Engineer: The target is ribonuclease VapC1 from Mycobacterium tuberculosis, possibly just one domain of it: MDECVVDAAAVVDALAGKGASAIVLRGLLKESISNAPHLLDAEVGHALRRAVLSDEISEEQARAALDALPYLIDNRYPHSPRLIEYTWQLRHNVTFYDALYVALATALDVPLLTGDSRLAAAPGLPCEIKLVR
The binder we start from is a nanobody of 122 residues: QVQLVESGGGLVQAGASLRLSCAASGSLSSNRIFSYGWYRQAPGKQRELVAAIFARGDKKNYADSVKGRFTISRDRAKNMVYLQMNSLKPEDTAVYYCNFEVFEERGSYDSWGQGTQVTVSS

Backbone model:
């Protein structure tokens, strides 16, 4: 896999996870060109906030993850009118947030790297899904 | 910068066909084009997307009102984008614009043509 779109769940696992999937994800992201919509950064920040407030990680761990995030993801994409139009067309298949990642992966003709088994099992997606758990 | 020029518009009768062309000029040959698109604007209405094609993977999108009648295509060697419009209706009367979305590491921009008039009479 030379290039992918990566969703927020996979990125949070890579940055702050403790299991085998986090190690695999960090390796895959280092070996490939990673892409995401700008939405990614807000979703990662929100997930890290929840993890701190629920005592799953420390404030120091969340800060380190936020500091690493710019270096983990190679390219960010604006939510352009054409990307949003295609995202909207997927509204019956998945949530709008998930559809944005799927639409970007389809637009770039690359797989979507995800840790979300529900997204990976969703029928009728126009892009290849690579699940890492 | 990229300059876009549309051509192929005109006055036709309902049921006819037209083919619009969009030529890109300037220093675009190595730019990061994300998508090519055709928009239209009828008098008193907002500009709407008609058809789009993503630069990678050739995925095409169409407005519901034109599905099955219009086809977007491109010639990568000539930097040309086309809109084949079949079974034209008076409701298709509008100024048609081509648009390239270009995303680069140091900035992004949209490029628009000046538009070409399509008029469909009954």
């Amino acid at each position: 896999m030379d290039e992918c779109v990566v969703d927020a769940a996979a990125v949070v696992d890579a940055l702050a996870g403790k299991g085998a999937s986090a190690i695999v994800l960090r390796g895959l992201l280092k070996e490939s060109i990673s892409n995401a919509p700008h939405l990614l950064d807000a979703e990662v920040g929100h997930a890290l906030r929840r993890a701190v407030l629920s005592d799953e990680i420390s404030e120091e761990q969340a800060r380190a993850a936020l500091d690493a995030l710019p270096y983990l993801i190679d390219n960010r994409y604006p939510h352009s009118p054409r990307l949003i139009e295609y995202t909207w067309q997927l509204r019956h298949n998945v949530t709008f947030y998930d559809a944005l990642y799927v639409a970007l992966a389809t637009a770039l003709d690359v797989p979507l790297l995800t840790g979300d088994s529900r997204l990976a099992a969703a029928p009728g997606l126009p892009c290849e899904i690579k699940l890492v758990r | 910068q990229v300059q876009l020029v549309e051509s192929g518009g005109g006055l036709v009768q309902a049921g006819a066909s037209l083919r619009l062309s969009c030529a890109a000029s300037g220093s675009l040959s190595s730019n990061r084009i994300f998508s090519y698109g055709w928009y239209r604007q009828a008098p008193g209405k907002q500009r709407e997307l008609v058809a789009a094609i993503f630069a990678r993977g050739d995925k095409k999108n169409y407005a519901d009102s034109v599905k099955g009648r219009f086809t977007i295509s491109r010639d990568r060697a000539k930097n040309m984008v086309y809109l084949q419009m079949n079974s034209l209706k008076p409701e298709d009367t509008a100024v048609y614009y081509c648009n390239f979305e270009v995303f680069e590491e140091r900035g992004s921009y949209d490029s628009w043509g000046q538009g070409t008039q399509v008029t469909v009479s009954s």
Where on the target does it sit?

Analyst: On a patch built from helices, strands and loops. The helices supply Arg82, Leu83, Glu85, Tyr86, Leu104, Thr106, Ala107 and Leu108; the strands supply Glu3, Asn75, Arg76 and Tyr77; Pro78 and Ser80 lie in loops. All three CDRs of the binder take part. Residues are numbered straight along each chain, not by an antibody scheme. Every structure and outcome we discuss is a structure prediction model's opinion of the interface, not a laboratory measurement.

Engineer: The first edit is R56Y, in CDR2. The binder's Arg56 forms a salt bridge with target Glu3, hydrogen-bonds to the backbone of Leu108 and packs against that residue. Does R56Y compromise recognition of the target?

Analyst: Yes, recognition is predicted to be badly compromised, and the start remains the running best. The model finds no placement for Tyr56 that it trusts. Tyrosine is aromatic but uncharged, so it cannot replace the salt bridge to Glu3, which is a likely reason.

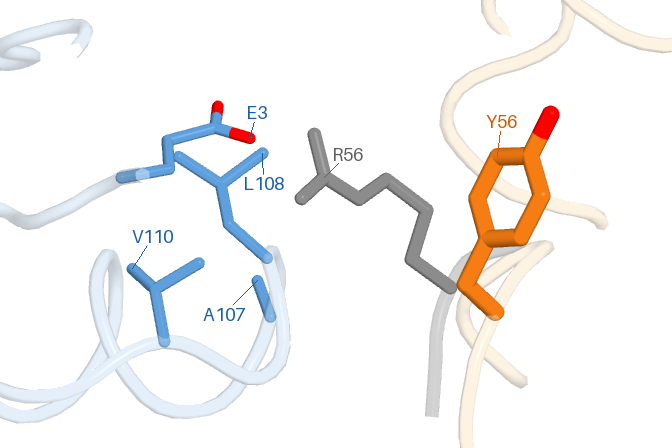
Close-up of R56Y laid onto the earlier design's pose, with the old side chain gray, the new one orange and target residues Glu3, Ala107, Leu108 and Val110 blue. In every panel, a dashed line is a polar contact in that particular model; the discussion ignores those that don't recur across predictions.

Engineer: Next is S35I, in CDR1. Ser35 of the binder hydrogen-bonds to target Arg82 through both its backbone and its side chain, and rests against it. Would you expect S35I to loosen this binder's hold on the target?

Analyst: Yes, the hold is predicted to loosen by a large margin, so the running best stays. No reliable pose emerges for Ile35. Isoleucine has no polar group to offer the charged Arg82, which probably hurts.

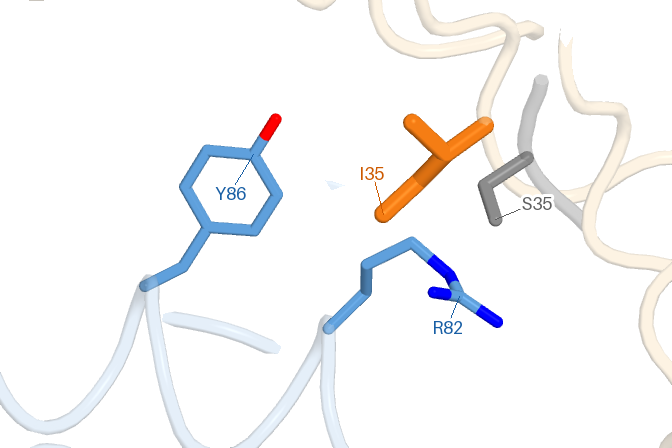
Close-up of S35I, with target residues Arg82 and Tyr86.

Engineer: The same serine, with the same contacts to Arg82, now becomes arginine: S35R. I only have budget for variants that improve binding. Does it qualify?

Analyst: It doesn't; predicted binding goes down sharply, and the running best is unchanged. Again the model commits to no pose. Arg35 would bring a positive charge to a spot where the target already has one, so repulsion is a plausible cause, along with sheer size.

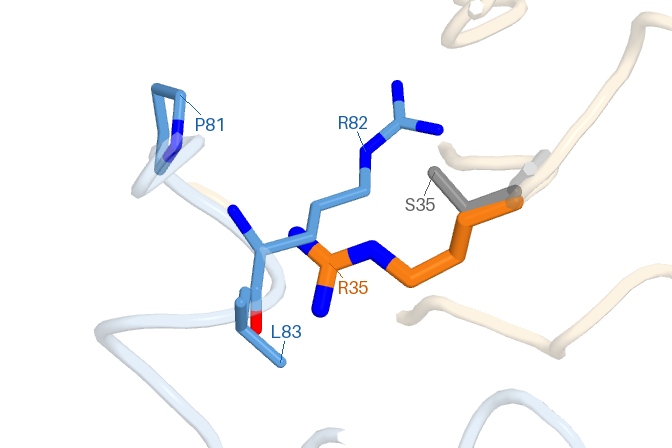
Close-up of S35R laid onto the earlier design's pose, with target residues Pro81, Arg82 and Leu83.

Engineer: On to CDR3 with F103Y. The binder's Phe103 packs against target residues Tyr77, Pro78 and Ser80. Does F103Y improve binding, or is it a liability?

Analyst: Neither; it is predicted to be neutral, and the running best stays. Tyr103 keeps only the contact with Tyr77. Elsewhere, the binder's Glu101 and Asp110 gain salt bridges with Arg82, while Ser35 stops packing there. Tyrosine is still a large aromatic, which may be why the swap costs so little.

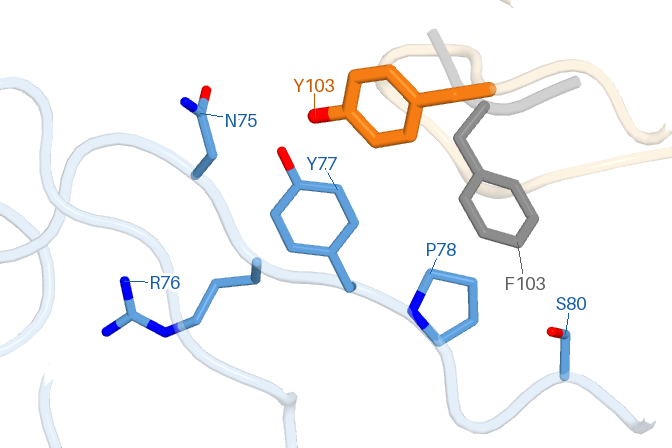
Close-up of F103Y, with target residues Asn75, Arg76, Tyr77, Pro78 and Ser80.

Engineer: Back to CDR1 for S35T. Ser35 still has its hydrogen bonds and packing with Arg82. Does S35T compromise recognition of the target?

Analyst: No, recognition is predicted to be unaffected, so nothing is carried forward. Thr35 keeps the packing against Arg82 but not the hydrogen bonds. Binder residues Glu101 and Asp110 gain salt bridges with Arg82, Asn61 gains a hydrogen bond to target Gln89, and Phe34 loses its contact with Leu108. Threonine is still small and still carries a hydroxyl, which may explain why it is tolerated where isoleucine is not.

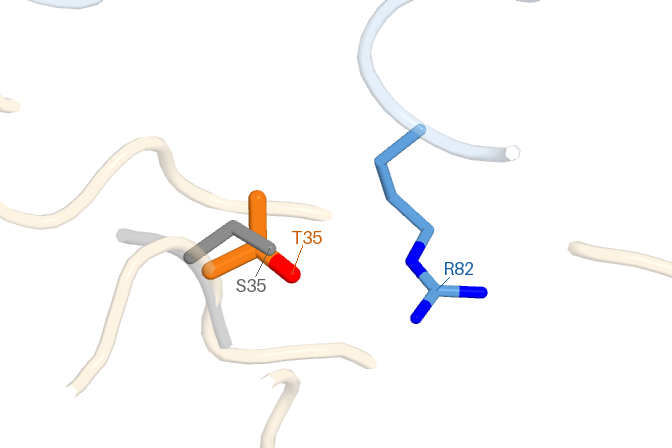
Close-up of S35T, with target residue Arg82.

Engineer: This step makes two edits, F34R in CDR1 and N99D in CDR3. Phe34 packs against target Tyr77, Leu83, Leu104, Ala107 and Leu108; Asn99 hydrogen-bonds to Arg82 through backbone and side chain. Would you expect the pair to loosen the hold?

Analyst: Yes, it is predicted to loosen greatly, and the running best stays. Neither new residue gets a dependable pose. Putting a charged arginine among Leu83, Leu104 and Leu108 is the likelier problem, but the edits are not separated, so N99D may share the blame.

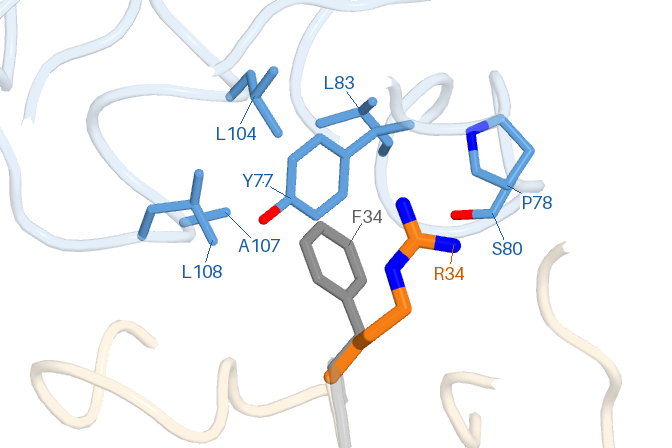
Close-up of F34R laid onto the earlier design's pose, with target residues Tyr77, Pro78, Ser80, Leu83, Leu104, Ala107 and Leu108.

Engineer: Now E101T, in CDR3. The binder's Glu101 hydrogen-bonds to target Ser80 and packs against Arg82. With budget only for improvements, does E101T qualify?

Analyst: It doesn't; predicted binding falls a long way, and the running best holds. The model cannot place Thr101 with confidence. Threonine is polar but lacks glutamate's negative charge, which probably matters beside Arg82.

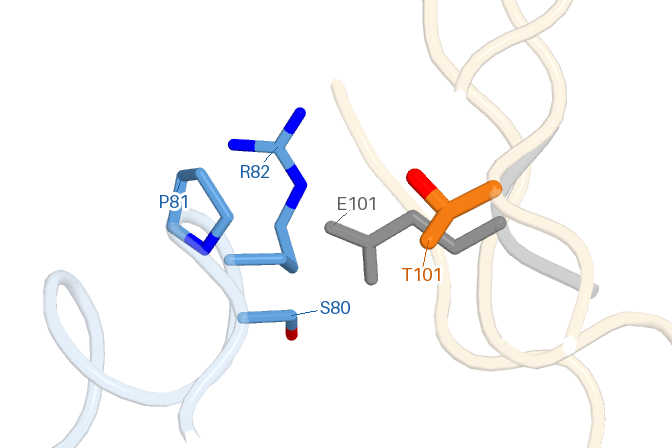
Close-up of E101T, with target residues Ser80, Pro81 and Arg82.

Engineer: Position 35 again, with S35Y. The serine's partner is still Arg82, through hydrogen bonds and packing. Is S35Y an improvement or a liability?

Analyst: A liability, by prediction, though a less severe one than isoleucine or arginine here. The running best stays. Tyr35 still packs against Arg82, and Asp110 gains a salt bridge with it, but Phe34 loses Leu108 and Phe54 loses Arg82. Tyrosine has a hydroxyl like serine and threonine, so its bulk is the likelier fault.

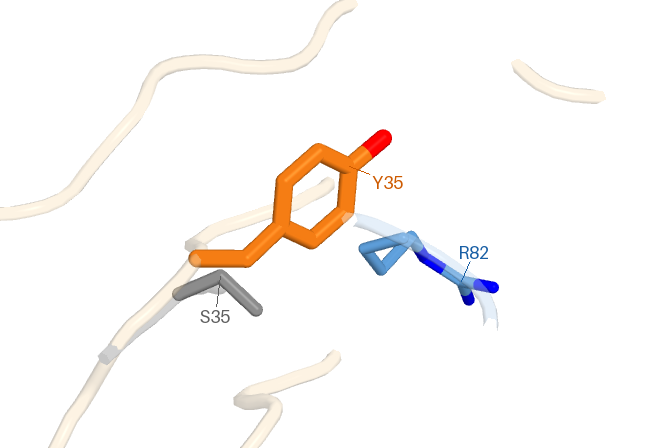
Close-up of S35Y, with target residue Arg82.

Engineer: D58G is next, in CDR2. Asp58 of the binder has no steady contact with the target. Does D58G compromise recognition?

Analyst: No, recognition is predicted to improve, and this design becomes the running best. Gly58 touches nothing steadily either. Asn61 gains a hydrogen bond to Gln89 and Glu101 a salt bridge with Arg82, but S35T showed both gains without improving, so the contacts don't really explain this one.

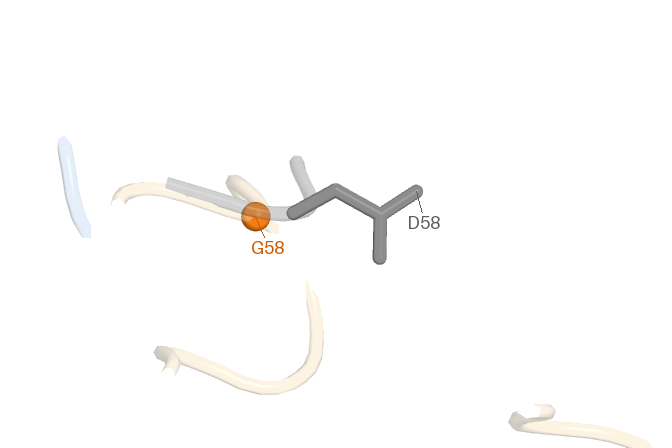
Close-up of D58G, where no target residue is near enough to be drawn.

Engineer: Building on that, N99I in CDR3. In the running best, Asn99 hydrogen-bonds to Arg82. Would you expect N99I to loosen the hold?

Analyst: No, it is predicted to tighten, and N99I is carried forward. Ile99 makes only marginal contact with Arg82. Ser108 now packs against target Pro78, but Ser35 loses its hydrogen bond to Arg82, Glu101 its packing there, and Phe103 its contact with Pro78. That tally doesn't account for the gain.

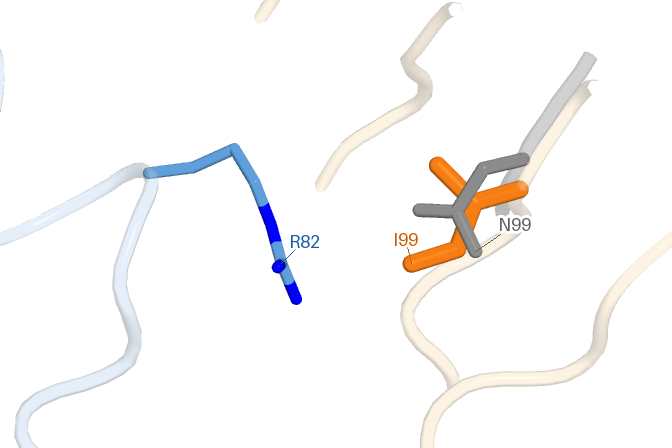
Close-up of N99I, with target residue Arg82.

Engineer: Then S108W, also in CDR3. Ser108 packs against target Pro78. Does S108W qualify for a budget reserved for better binders?

Analyst: It doesn't; predicted binding is flat, and the running best remains. Trp108 reaches both Tyr77 and Pro78, but Phe103 gives up its own contact with Tyr77. The large aromatic may simply be taking over a surface already in use.

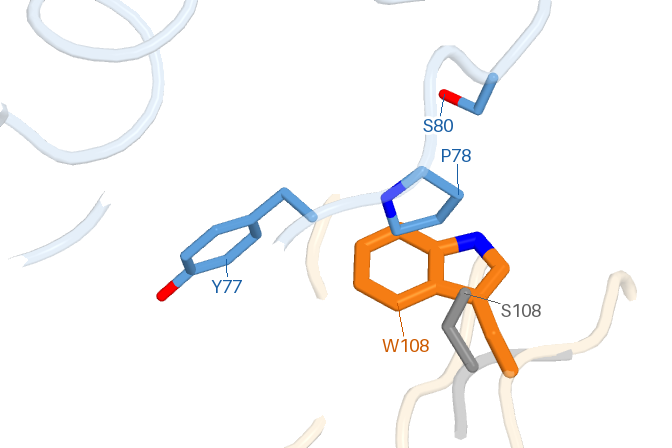
Close-up of S108W, with target residues Tyr77, Pro78 and Ser80.

Engineer: Another pair: S35D in CDR1 and D110S in CDR3. Ser35 now has only slight contact with Arg82, while Asp110 holds it in a salt bridge. Improvement or liability?

Analyst: A serious liability, according to the model, so the running best stays. Asp35 forms its own salt bridge with Arg82 and a hydrogen bond to Tyr86, but Ser110 has no steady contact. The pose shifts, and Phe34 loses Tyr77, Leu104 and Leu108. Moving the negative charge from 110 to 35 apparently doesn't preserve the interface, though the pair can't tell us which edit does the harm.

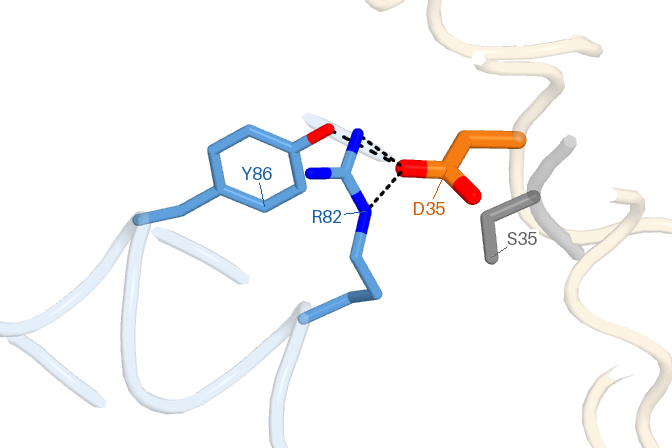
Close-up of S35D, with target residues Arg82 and Tyr86.

Engineer: Two more together, both in CDR3: E101L and F103Y. Glu101 hydrogen-bonds to Ser80 and forms a salt bridge with Arg82; Phe103 packs against Asn75, Arg76 and Tyr77. Does this compromise recognition?

Analyst: Yes, severely, by prediction, and the running best is kept. Neither residue is placed with any certainty. F103Y alone was neutral in the starting design, so suspicion falls on E101L, which removes the charge facing Arg82. That remains an inference, since E101L isn't tried alone.

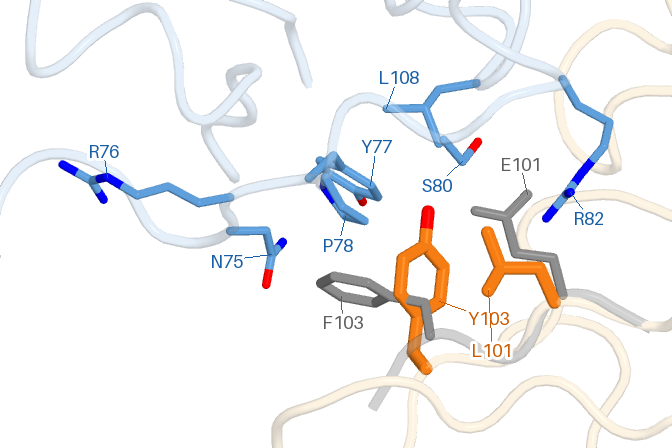
Close-up of F103Y and E101L laid onto the earlier design's pose, with target residues Asn75, Arg76, Tyr77, Pro78, Ser80, Arg82 and Leu108.

Engineer: D110R reverses a charge in CDR3. Asp110 forms a salt bridge with Arg82. Would you expect the hold to loosen?

Analyst: Yes, and the predicted loss is large; the running best stands. Arg110 packs against Pro81 instead. Glu101 and Ser35 gain contacts with Arg82, but framework Tyr39 loses its hydrogen bond there, and Phe34 loses Tyr77 and Leu108. Exchanging an attraction to Arg82 for a like charge is the probable reason.

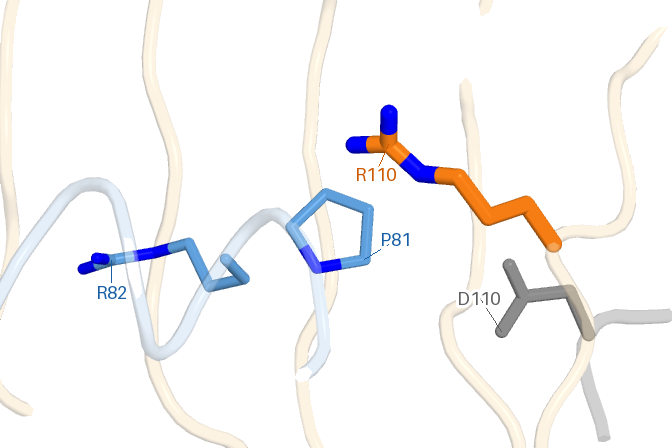
Close-up of D110R, with target residues Pro81 and Arg82.

Engineer: Two CDR2 edits now, G57S and K59V. Gly57 shares a backbone-to-backbone hydrogen bond with target Ala107, and Lys59 packs against Tyr86. Does the pair earn a place in the budget?

Analyst: It qualifies; predicted binding goes up, and both edits join the running best. Ser57 hydrogen-bonds to the backbone of Thr106 and Ala107 and packs against Ala107. Val59 packs against Tyr86 and Thr106. Serine's added hydroxyl and valine's uncharged side chain both plausibly suit this surface, but their shares can't be separated.

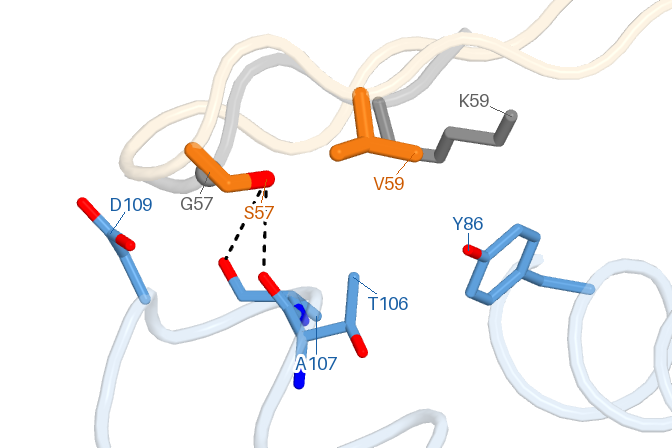
Close-up of G57S and K59V, with target residues Tyr86, Thr106, Ala107 and Asp109.

Engineer: And F103W, in CDR3? Phe103 packs against Asn75, Arg76 and Tyr77. Improvement or liability?

Analyst: Neither; the prediction is neutral, and the running best is unchanged. Trp103 packs against Asn75 and Tyr77 and hydrogen-bonds to the backbone of Arg76. One large aromatic replaces another, which fits the flat result.

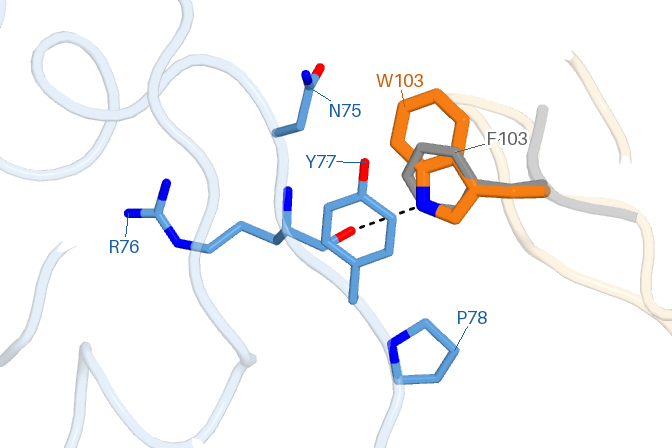
Close-up of F103W, with target residues Asn75, Arg76, Tyr77 and Pro78.

Engineer: So which design finishes on top?

Analyst: The one carrying D58G, N99I, G57S and K59V, predicted to be far better than the start: QVQLVESGGGLVQAGASLRLSCAASGSLSSNRIFSYGWYRQAPGKQRELVAAIFARSGVKNYADSVKGRFTISRDRAKNMVYLQMNSLKPEDTAVYYCIFEVFEERGSYDSWGQGTQVTVSS

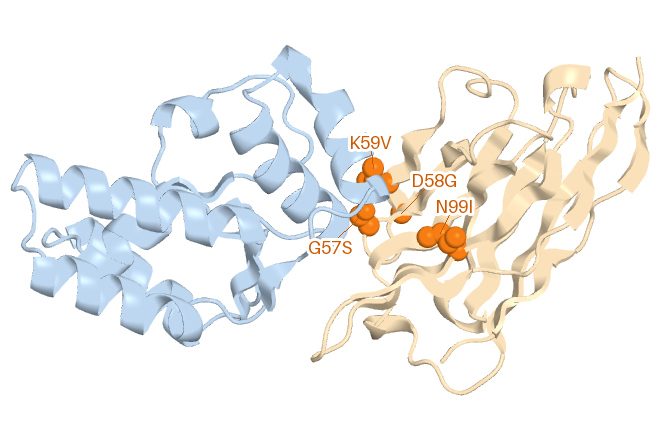
The whole final complex, with the target pale blue, the binder pale orange and the side chains that differ from the start shown as orange spheres.

Engineer: What does this target want from a binder?

Analyst: The predictions favor answering Arg82 with negative charge: keep glutamate at 101 and aspartate at 110, and avoid arginine at 110. Arginine at 56 suits Glu3 and the Leu108 backbone; tyrosine fails there. Position 35 wants a small side chain with a hydroxyl: serine or threonine, not isoleucine, arginine or tyrosine. Aspartate there fails too, though only tested alongside D110S.

Phenylalanine at 34 fills the greasy pocket around Leu83, Leu104 and Leu108, and arginine looks like a poor substitute, with the caveat that N99D came with it. Position 103 accepts any of the large aromatics tried, and 108 takes serine or tryptophan equally well. In CDR2, serine at 57 and valine at 59 help as a pair. Glycine at 58 and isoleucine at 99 are also favored, for reasons the contacts leave open.